Researcher: The target is beta-hydroxyacyl-ACP dehydratase from Hyphomicrobiales, an enzyme of fatty acid synthesis. Its site spans exposed strands, nearby helices and loops, and the N-terminal segment.

Target sequence: MRLEYFQMLDRFVEVKADERWIRTESKVPMESPVFEGHFPGYPLMPGVLLIENMAQTCGWLVSAITGFTGLPVLAGVKEAKVRGAVFPGMELSTEGKIIHDGSGFAIADGKIKSGTTAIADARLTYRIIPYPSPEFQNTMVTWARQLDFPLDDFRKVDSKS

Starting minibinder, 93 residues: SRLFAIQEATSEVVALVRAGEDEKISELEVEDDDGTKYRPTKVIQMEDDDFVYVFIEIEIDGDEKAYVVVTINKDTGDAFGFFNLFLLPSSSQ

Structure prediction before any mutation:
């Protein structure tokens, strides 16, 4: 994870669009500018970045289900719980499950664990909208490739490029 | 830090959009503790019946770009900007 770059995910372990399920892995960095402010002498991952980890995990699954033809944007967070403190060097496993998708929206459940310990969970609501430009869509594709997302399994629009 | 500077630039764009002062967005610049400058260079607004979607391209020292999406609820005015950040992968890679 590179928290100052808002990169919450390190690896896509499994992307099962047909089962509406995803798992990602990430490692909390030993050092970050974020920890300098949160908190001096007591580095602690902010709970909002745990929510963002779940939001990015589930957002990639929504993108996969659309075949990268629609952009999932977060429109709501419900029942968010942070169950434990997260320190530098911890390894996180995040699962995402689509509960509902259709009519331009999706609802997903995100869950973070470290080993067997429950860390966080939330229900996430997305709107699925058109990409605002070809440039923005290309940026998302670049991001997917840098994260080794299995893009070629799901992308349908620009497969001939 | 980069994250906080991008959040500040994003918040300032959203405030101008809410105020109907979109023309002032081109004057925005945020500077972080290291002197790195963050300038919104492109803003696209889209909407449906329930939400306004504000897409923001932020140029960082004239070099790399960050892309942010903010969702504004038309009924409540709530903005979900901090959970919709789609940042570029590192430009140095």
């Amino acid at each position: 994870m590179r928290l100052e770059y808002f990169q919450m995910l390190d690896r896509f372990v499994e992307v099962k669009a047909d089962e509406r399920w995803i798992r990602t892995e990430s490692k909390v960095p030993m050092e970050s500018p974020v920890f300098e402010g949160h908190f001096p002498g007591y580095p602690l991952m902010p709970g909002v970045l745990l929510i963002e980890n779940m939001a990015q995990t589930c957002g990639w699954l929504v993108s996969a289900i659309t075949g990268f033809t629609g952009l999932p944007v977060l429109a709501g967070v419900k029942e968010a719980k942070v169950r434990g403190a997260v320190f530098p060097g911890m390894e996180l496993s995040t699962e995402g499950k689509i509960i509902h998708d259709g009519s331009g929206f999706a609802i997903a459940d995100g869950k973070i664990k470290s080993g067997t310990t429950a860390i966080a969970d939330a229900r996430l609501t997305y709107r699925i909208i058109p990409y605002p430009s070809p440039e923005f869509q290309n940026t998302m594709v670049t991001w997917a490739r840098q994260l080794d997302f299995p893009l070629d399994d799901f992308r349908k629009v620009d497969s001939k490029s | 830090s980069r994250l906080f500077a991008i959040q500040e630039a994003t918040s300032e764009v959203v405030a101008l959009v809410r105020a109907g002062e979109d023309e002032k967005i081109s004057e925005l610049e945020v500077e972080d503790d290291d002197g790195t400058k963050y300038r919104p260079t492109k803003v696209i607004q889209m909407e449906d019946d329930d939400f306004v979607y504000v897409f923001i391209e932020i140029e960082i020292d004239g070099d790399e770009k960050a892309y942010v999406v903010v969702t504004i609820n038309k009924d409540t005015g709530d903005a979900f900007g901090f959970f919709n950040l789609f940042l570029l992968p590192s430009s140095s890679q």

How do they meet?

Modeller: None of these binders has been made or assayed; all structures and binding effects are predictions. The binder's sheet covers target Val73, Ala75, Ile129, Pro132 and Phe136, while an acidic binder loop pairs with target Arg127. The binder's first helix and last strand flank target Tyr5 and Phe6.

Researcher: Each variant makes swaps in the running best binder, initially the starting design. Should I expect Arg2Trp/Asn84Leu/Leu87Phe to boost binding?

Modeller: No, expect a decline. Trp2 keeps arginine's contacts with target Glu4 and Tyr5, but Leu84 cannot make asparagine's hydrogen bond to the target's Leu74 backbone. Phe87 leaves target Tyr5 and Phe6 and only grazes Trp143, so the ring may fit poorly where leucine sat.

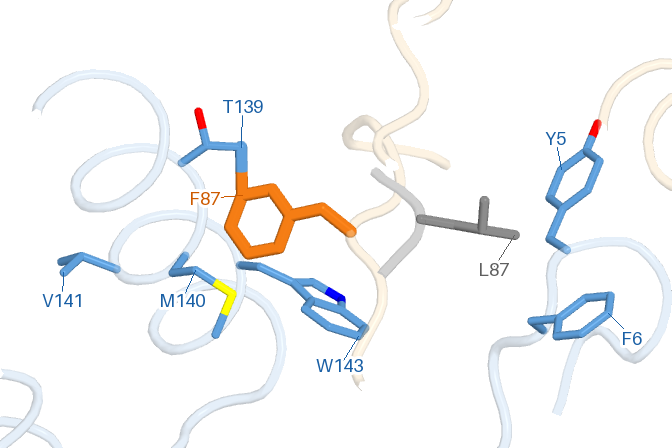
Leu87Phe near target Tyr5, Phe6 and Trp143, with the old side chain gray, the new one orange and target residues blue. Only one of the repeated predictions is pictured each time, with dashes for its possible hydrogen bonds; the text counts only contacts that most of the models share.

Researcher: Is Tyr53Ile/Phe80Gln/Phe83Arg beneficial, detrimental or neutral?

Modeller: Strongly detrimental in the prediction, with no reliable bound arrangement. In the running best, Tyr53 lies on target Val73, Arg127 and Ile129, Phe80 on target Ala75 and Gly76, and Phe83 among target Val48, Ile51, Leu74 and Val77. Stripping three rings from this largely nonpolar surface probably costs too much packing.

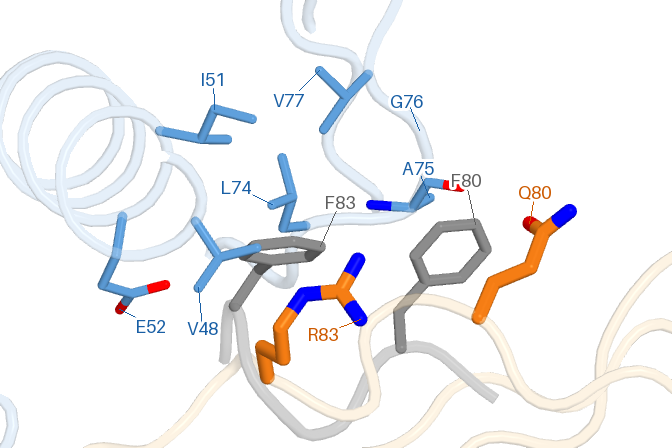
Phe83Arg and Phe80Gln with target Val48, Ile51, Leu74 and Ala75.

Researcher: With Tyr53Asn/Phe83Trp/Asn84Ala swapped in, does the binder hold on any differently?

Modeller: Yes, it is predicted to lose much of its hold, and its placement becomes uncertain. Asparagine on the third strand offers less surface than Tyr53, tryptophan adds bulk to the loop, and alanine removes the side-chain hydrogen bond to target Leu74. Their separate costs are unknown.

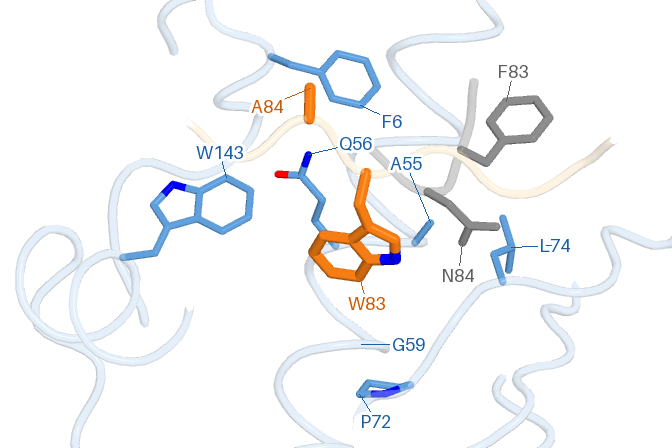
Phe83Trp and Asn84Ala, laid onto the earlier design's pose, near target Phe6, Gln56, Leu74 and Trp143.

Researcher: With Met46Gln/Phe80Lys, is binding tightened or loosened?

Modeller: Seemingly neither, as modelled. On the second strand, Gln46 only skims target Pro130 and Pro132, where methionine rested. Lys80 gives up the ring's contact with target Ala75 and Gly76. Both contacts appear dispensable here, but with no gain, the swaps are not kept.

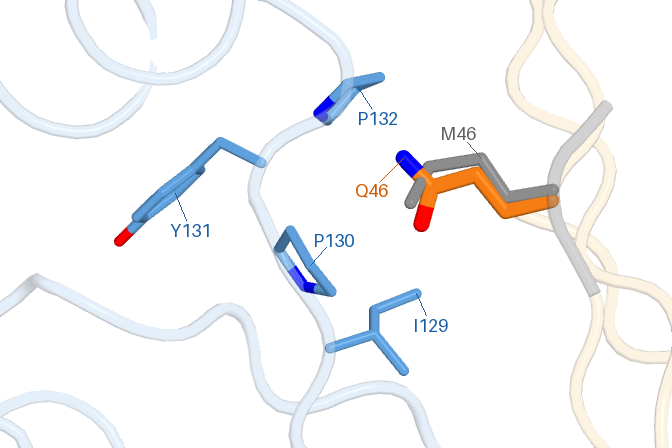
Met46Gln beside target Ile129, Pro130, Tyr131 and Pro132.

Researcher: Should I expect a boost from Asp48Gln/Phe83Leu/Leu87Trp?

Modeller: No, expect weaker binding. Neutral Gln48 loses the salt bridge to target Arg127, and binder Asp50 loses its bridge too. Leu83 retains only target Leu74, and Trp87 only target Tyr5. Binder Thr71 also loses its hydrogen bond to the target's Leu74 backbone, suggesting that the disturbance spreads into the sheet.

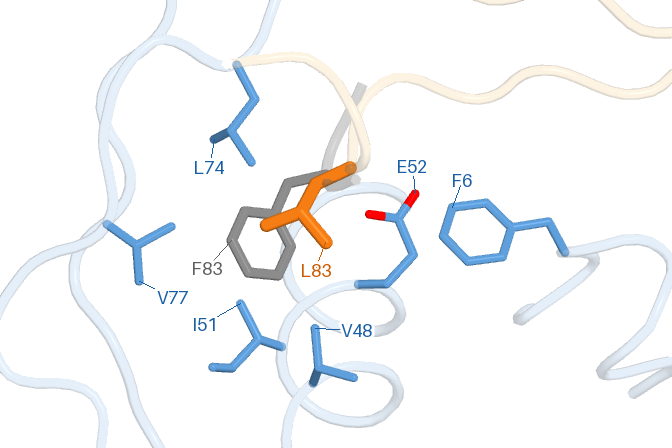
Phe83Leu among target Val48, Ile51, Leu74 and Val77.

Researcher: Choose one label for Asp63Gly/Asn84Phe: beneficial, detrimental or neutral.

Modeller: Neutral, by prediction. Binder position 63, on the fourth strand, has no lasting target contact either way. Phe84 loses asparagine's packing against target Val73 and Leu74, along with the hydrogen bond, so that bond seems not to be essential.

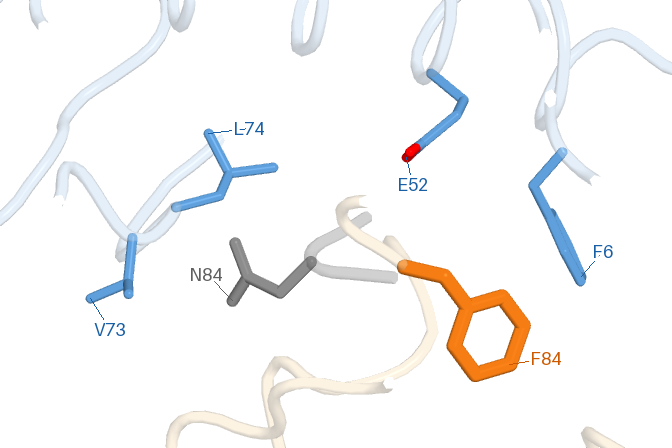
Asn84Phe near target Val73 and Leu74.

Researcher: Does Arg2Gln/Asp48Asn change the binder's hold?

Modeller: Yes, the computed hold is far weaker, and no dependable complex emerges. In the running best, Arg2 lies against target Glu4 and Tyr5, and Asp48 pairs with target Arg127. Each swap removes a charge near an opposite one, which may explain the loss, though neither is tested alone.

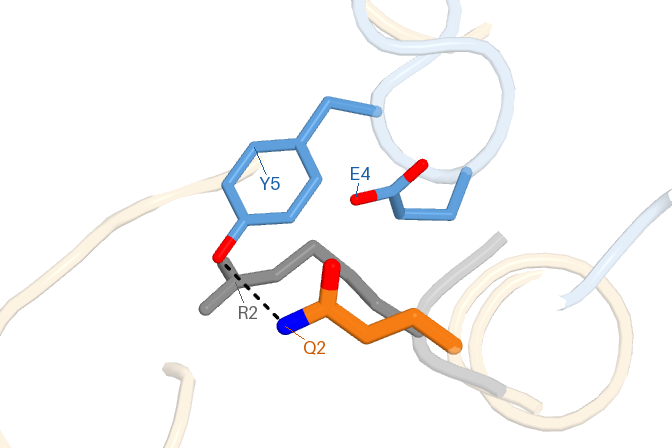
Arg2Gln beside target Glu4 and Tyr5.

Researcher: Does Phe51Gln/Tyr67Lys/Pro89Asp tighten or loosen binding?

Modeller: It loosens it, by the look of the prediction. Gln51 hardly reaches target Ala75 and Arg127, which the ring covered. Lys67 hydrogen bonds to target Thr139 but loses tyrosine's packing on target Phe136, and Asp89 drops proline's faint contacts. Binder Phe83 gains a backbone hydrogen bond to target Glu52, yet the new bonds apparently cannot repay the lost aromatic packing.

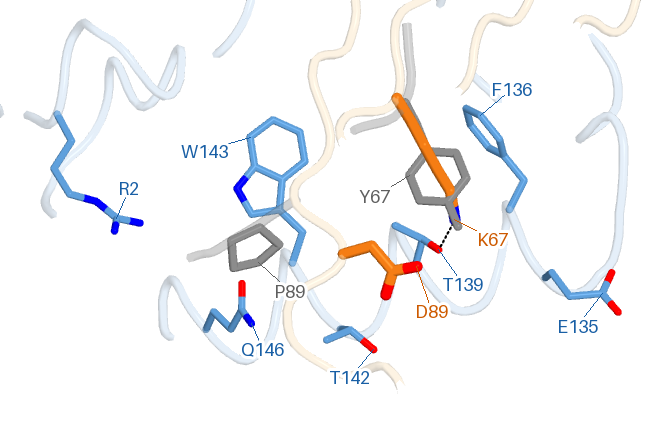
Tyr67Lys and Pro89Asp with target Phe136, Thr139 and Gln146.

Researcher: Is Lys42Arg/Phe55Met/Leu87Val likely to boost binding?

Modeller: No, a decline is expected. Arg42 keeps lysine's charge but not its salt bridge to target Glu135. Met55 retains target Ile129 and Pro132 while losing Leu71 and Phe136, and Val87 comes away from target Tyr5 and Phe6. With losses in three places, no single swap can be blamed.

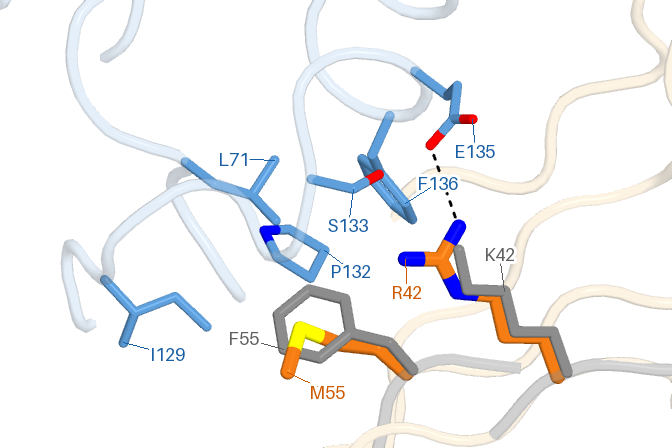
Phe55Met and Lys42Arg near target Pro132, Glu135 and Phe136.

Researcher: Would you call Tyr53Arg/Glu57Lys beneficial, detrimental or neutral?

Modeller: Severely detrimental to predicted binding, with no trustworthy placement. Lys57 might in principle relieve the repulsion between binder Glu57 and target Glu135. However, Arg53 replaces a ring lying on target Val73, Ile129 and Arg127 with a positive charge. Every variant lacking Tyr53 so far fares very badly, which suggests the ring matters.

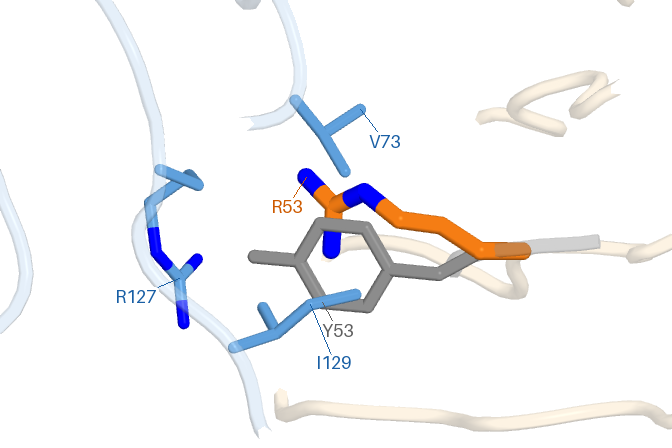
Tyr53Arg with target Val73, Arg127 and Ile129.

Researcher: If we swap in Leu3Phe/Phe83Val/Phe86His, is the hold any different?

Modeller: Not really; it is modelled as about the same. In the first helix, Phe3 adds target Val34 to leucine's partners but loses a backbone hydrogen bond to target Glu4. Val83 keeps only target Leu74, and His86 moves from target Met140 and Trp143 to Tyr5 and Phe6. Gains and losses may cancel.

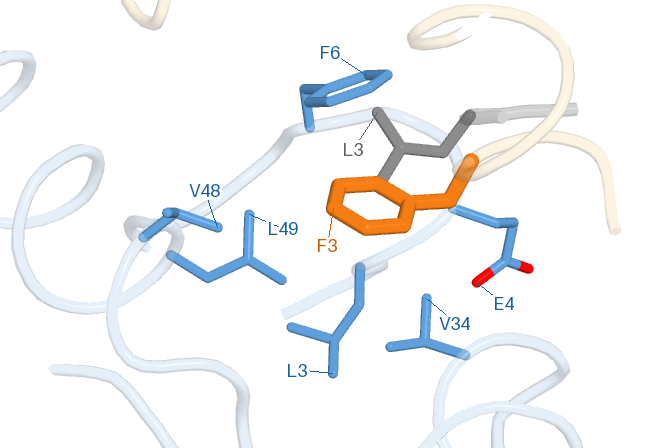
Leu3Phe among target Glu4, Phe6, Val34 and Leu49.

Researcher: With Asp50Pro/Phe82Met, is binding tighter or looser?

Modeller: Looser, as computed. Pro50 removes aspartate's packing and salt bridge with target Arg127. In the binder's other swapped loop, position 82 only brushes the target before and after, so the lost charge pair or proline's backbone constraint seems the likelier cause.

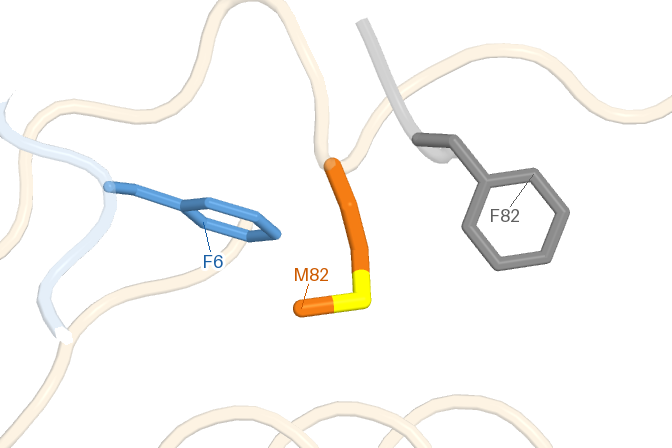
Phe82Met near target Phe6.

Researcher: Should I expect Phe51Glu/Pro89Trp to improve binding?

Modeller: No, expect a steep decline. Glu51 might seem a partner for target Arg127, but it removes a ring covering both that arginine and target Ala75. Trp89 adds bulk where proline scarcely met the target. Lost packing is a plausible cause, but the complex is too uncertain to show new contacts.

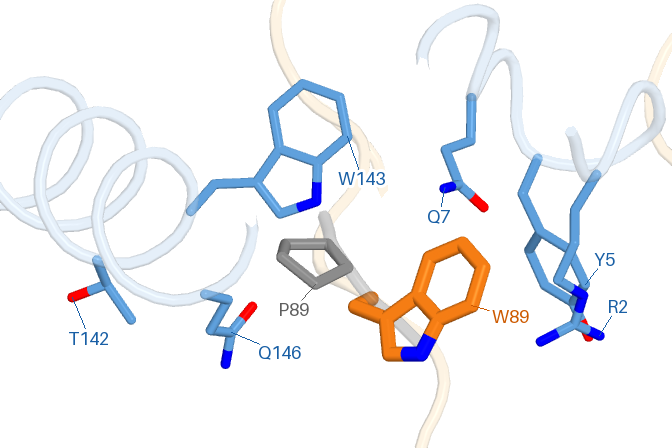
Pro89Trp near target Arg2, Gln7, Trp143 and Gln146.

Researcher: Which label suits Leu3Met/Gln7Met/Leu85Phe: beneficial, detrimental or neutral?

Modeller: Beneficial, by prediction, and this variant replaces the starting design as the running best. Met3 keeps leucine's packing and adds target Val34, though the backbone bond to target Glu4 goes. Met7 lightly touches target Phe6, where glutamine had no steady partner, and binder Ile6 now packs there too. Phe85 leaves that ring to skim target Glu52, Gln56 and Trp143. A broader nonpolar helix face may be the advantage, but the swaps share the credit.

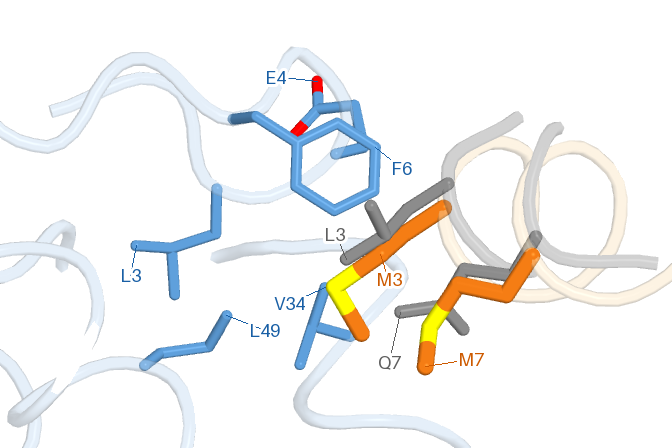
Leu3Met and Gln7Met with target Phe6, Val34 and Leu49.

Researcher: If we add Phe55Ala/Leu87Val, does it hold on differently?

Modeller: Yes, it is predicted to hold on better, and both swaps join the running best. Leu87 had drifted to a glancing contact with target Trp143, whereas Val87 sits on target Tyr5. Ala55 gives up target Leu71 and Ile129 but keeps Pro132 and Phe136. Target Glu135 now meets binder Tyr67 and is no longer close to binder Glu57's like charge. Perhaps the smaller side chains let the sheet settle differently. Val87 also appeared in a losing variant, so context seems to matter.

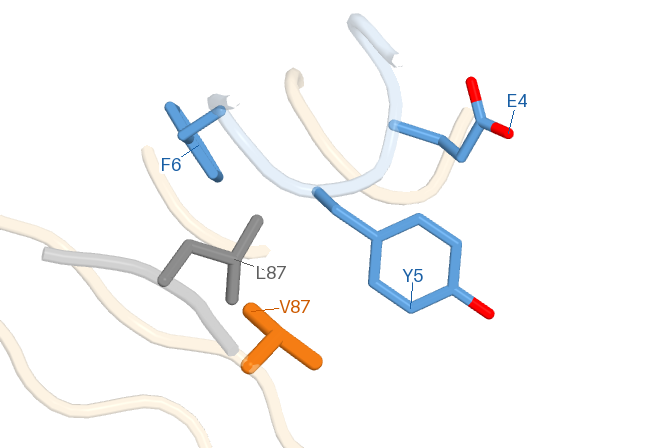
Leu87Val beside target Glu4, Tyr5 and Phe6.

Researcher: With Phe86Pro/Leu88Lys, is binding tightened or loosened?

Modeller: Seemingly neither in the prediction, so the running best stands. On the last strand, Pro86 loses the ring's contact with target Met140, and Lys88 leaves target Thr139 and Thr142. New packing by binder Phe80, Phe82 and Asn84 may compensate.

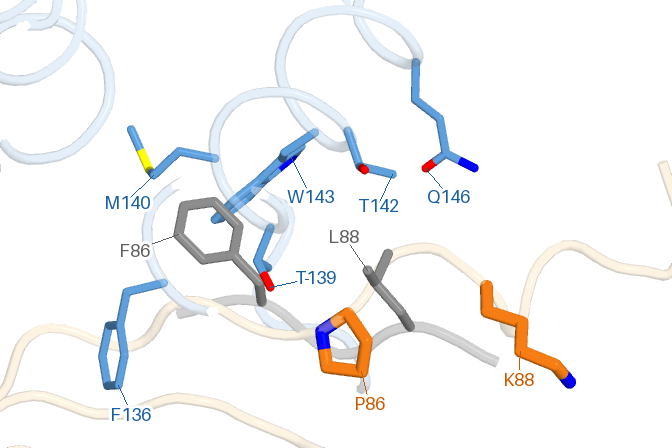
Phe86Pro and Leu88Lys near target Thr139, Met140 and Thr142.

Researcher: Should Glu21Lys/Tyr67Trp/Val68Ser boost binding?

Modeller: No, expect a decline. Binder loop position 21 has no steady contact either way, and Ser68 loses only a faint touch on target Phe136. Trp67 keeps target Phe136 but loses Glu135 and Thr139, while binder Ala55 parts from target Phe136. The larger ring may fit this target helix less well.

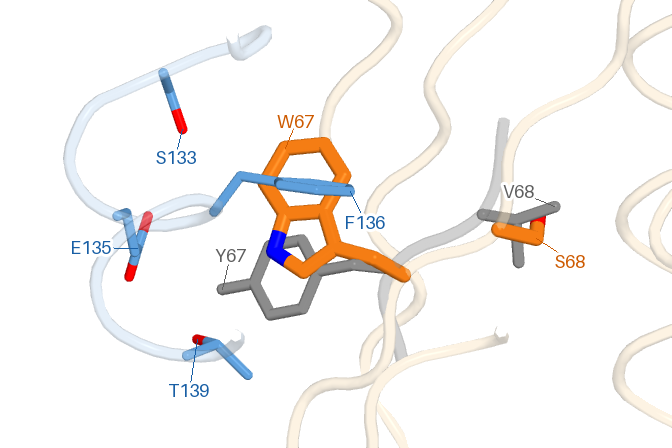
Tyr67Trp and Val68Ser with target Glu135, Phe136 and Thr139.

Researcher: Is Tyr67Trp/Phe83Leu beneficial, detrimental or neutral?

Modeller: Detrimental, as modelled. Binder Phe83 now rests on target Glu52, which leucine hardly reaches. Trp67 again keeps only target Phe136, and binder Ala55 again loses it. The repetition points toward tryptophan, without isolating it.

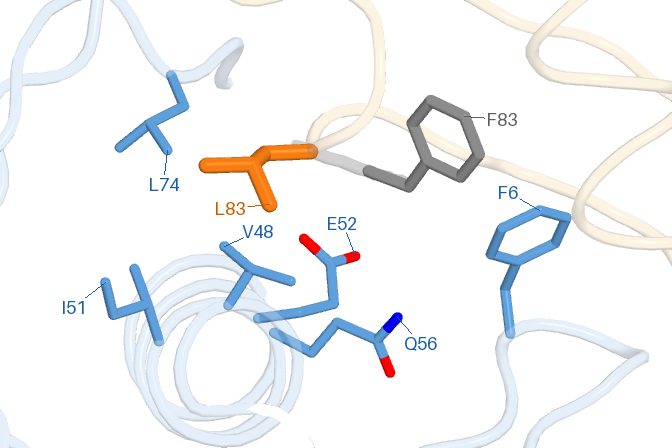
Phe83Leu near target Val48, Glu52 and Leu74.

Researcher: Which design is best overall?

Modeller: The one carrying Leu3Met/Gln7Met/Phe55Ala/Leu85Phe/Leu87Val. It is predicted to bind far better than the start, with a confidently modelled interface.

Final sequence: SRMFAIMEATSEVVALVRAGEDEKISELEVEDDDGTKYRPTKVIQMEDDDFVYVAIEIEIDGDEKAYVVVTINKDTGDAFGFFNFFVLPSSSQ

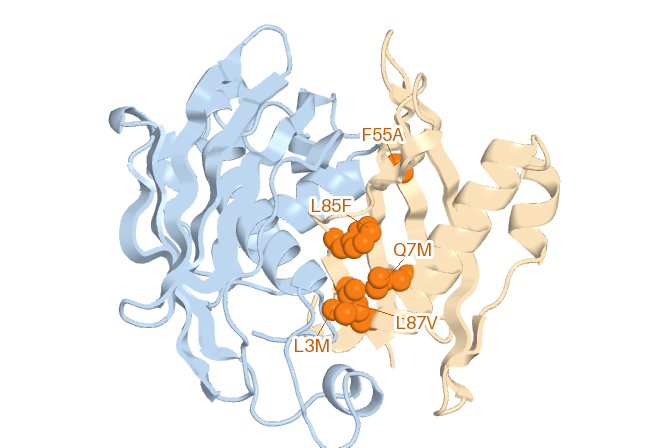
The whole final complex, target pale blue and binder pale orange, with side chains that differ from the start as orange spheres.

Researcher: What does this target want from a binder?

Modeller: The predictions favor aromatic side chains at selected sheet positions: Phe51 and Tyr53 over target Val73, Ala75, Arg127 and Ile129, and Tyr67 against target Phe136 and Thr139. They favor keeping the acidic Asp48 and Asp50 loop near target Arg127. They also favor flexible nonpolar residues at binder positions 3 and 7 around target Phe6, alongside Phe85, and a small Ala55 against target Pro132 combined with Val87 on target Tyr5.

They argue against replacing binder Tyr53, making position 51 polar, neutralizing the acidic loop, putting lysine or tryptophan at 67, or placing large rings at 87. Binder positions 46, 80, 84, 86 and 88 look more forgiving. Because every swap came with others, each preference remains an inference.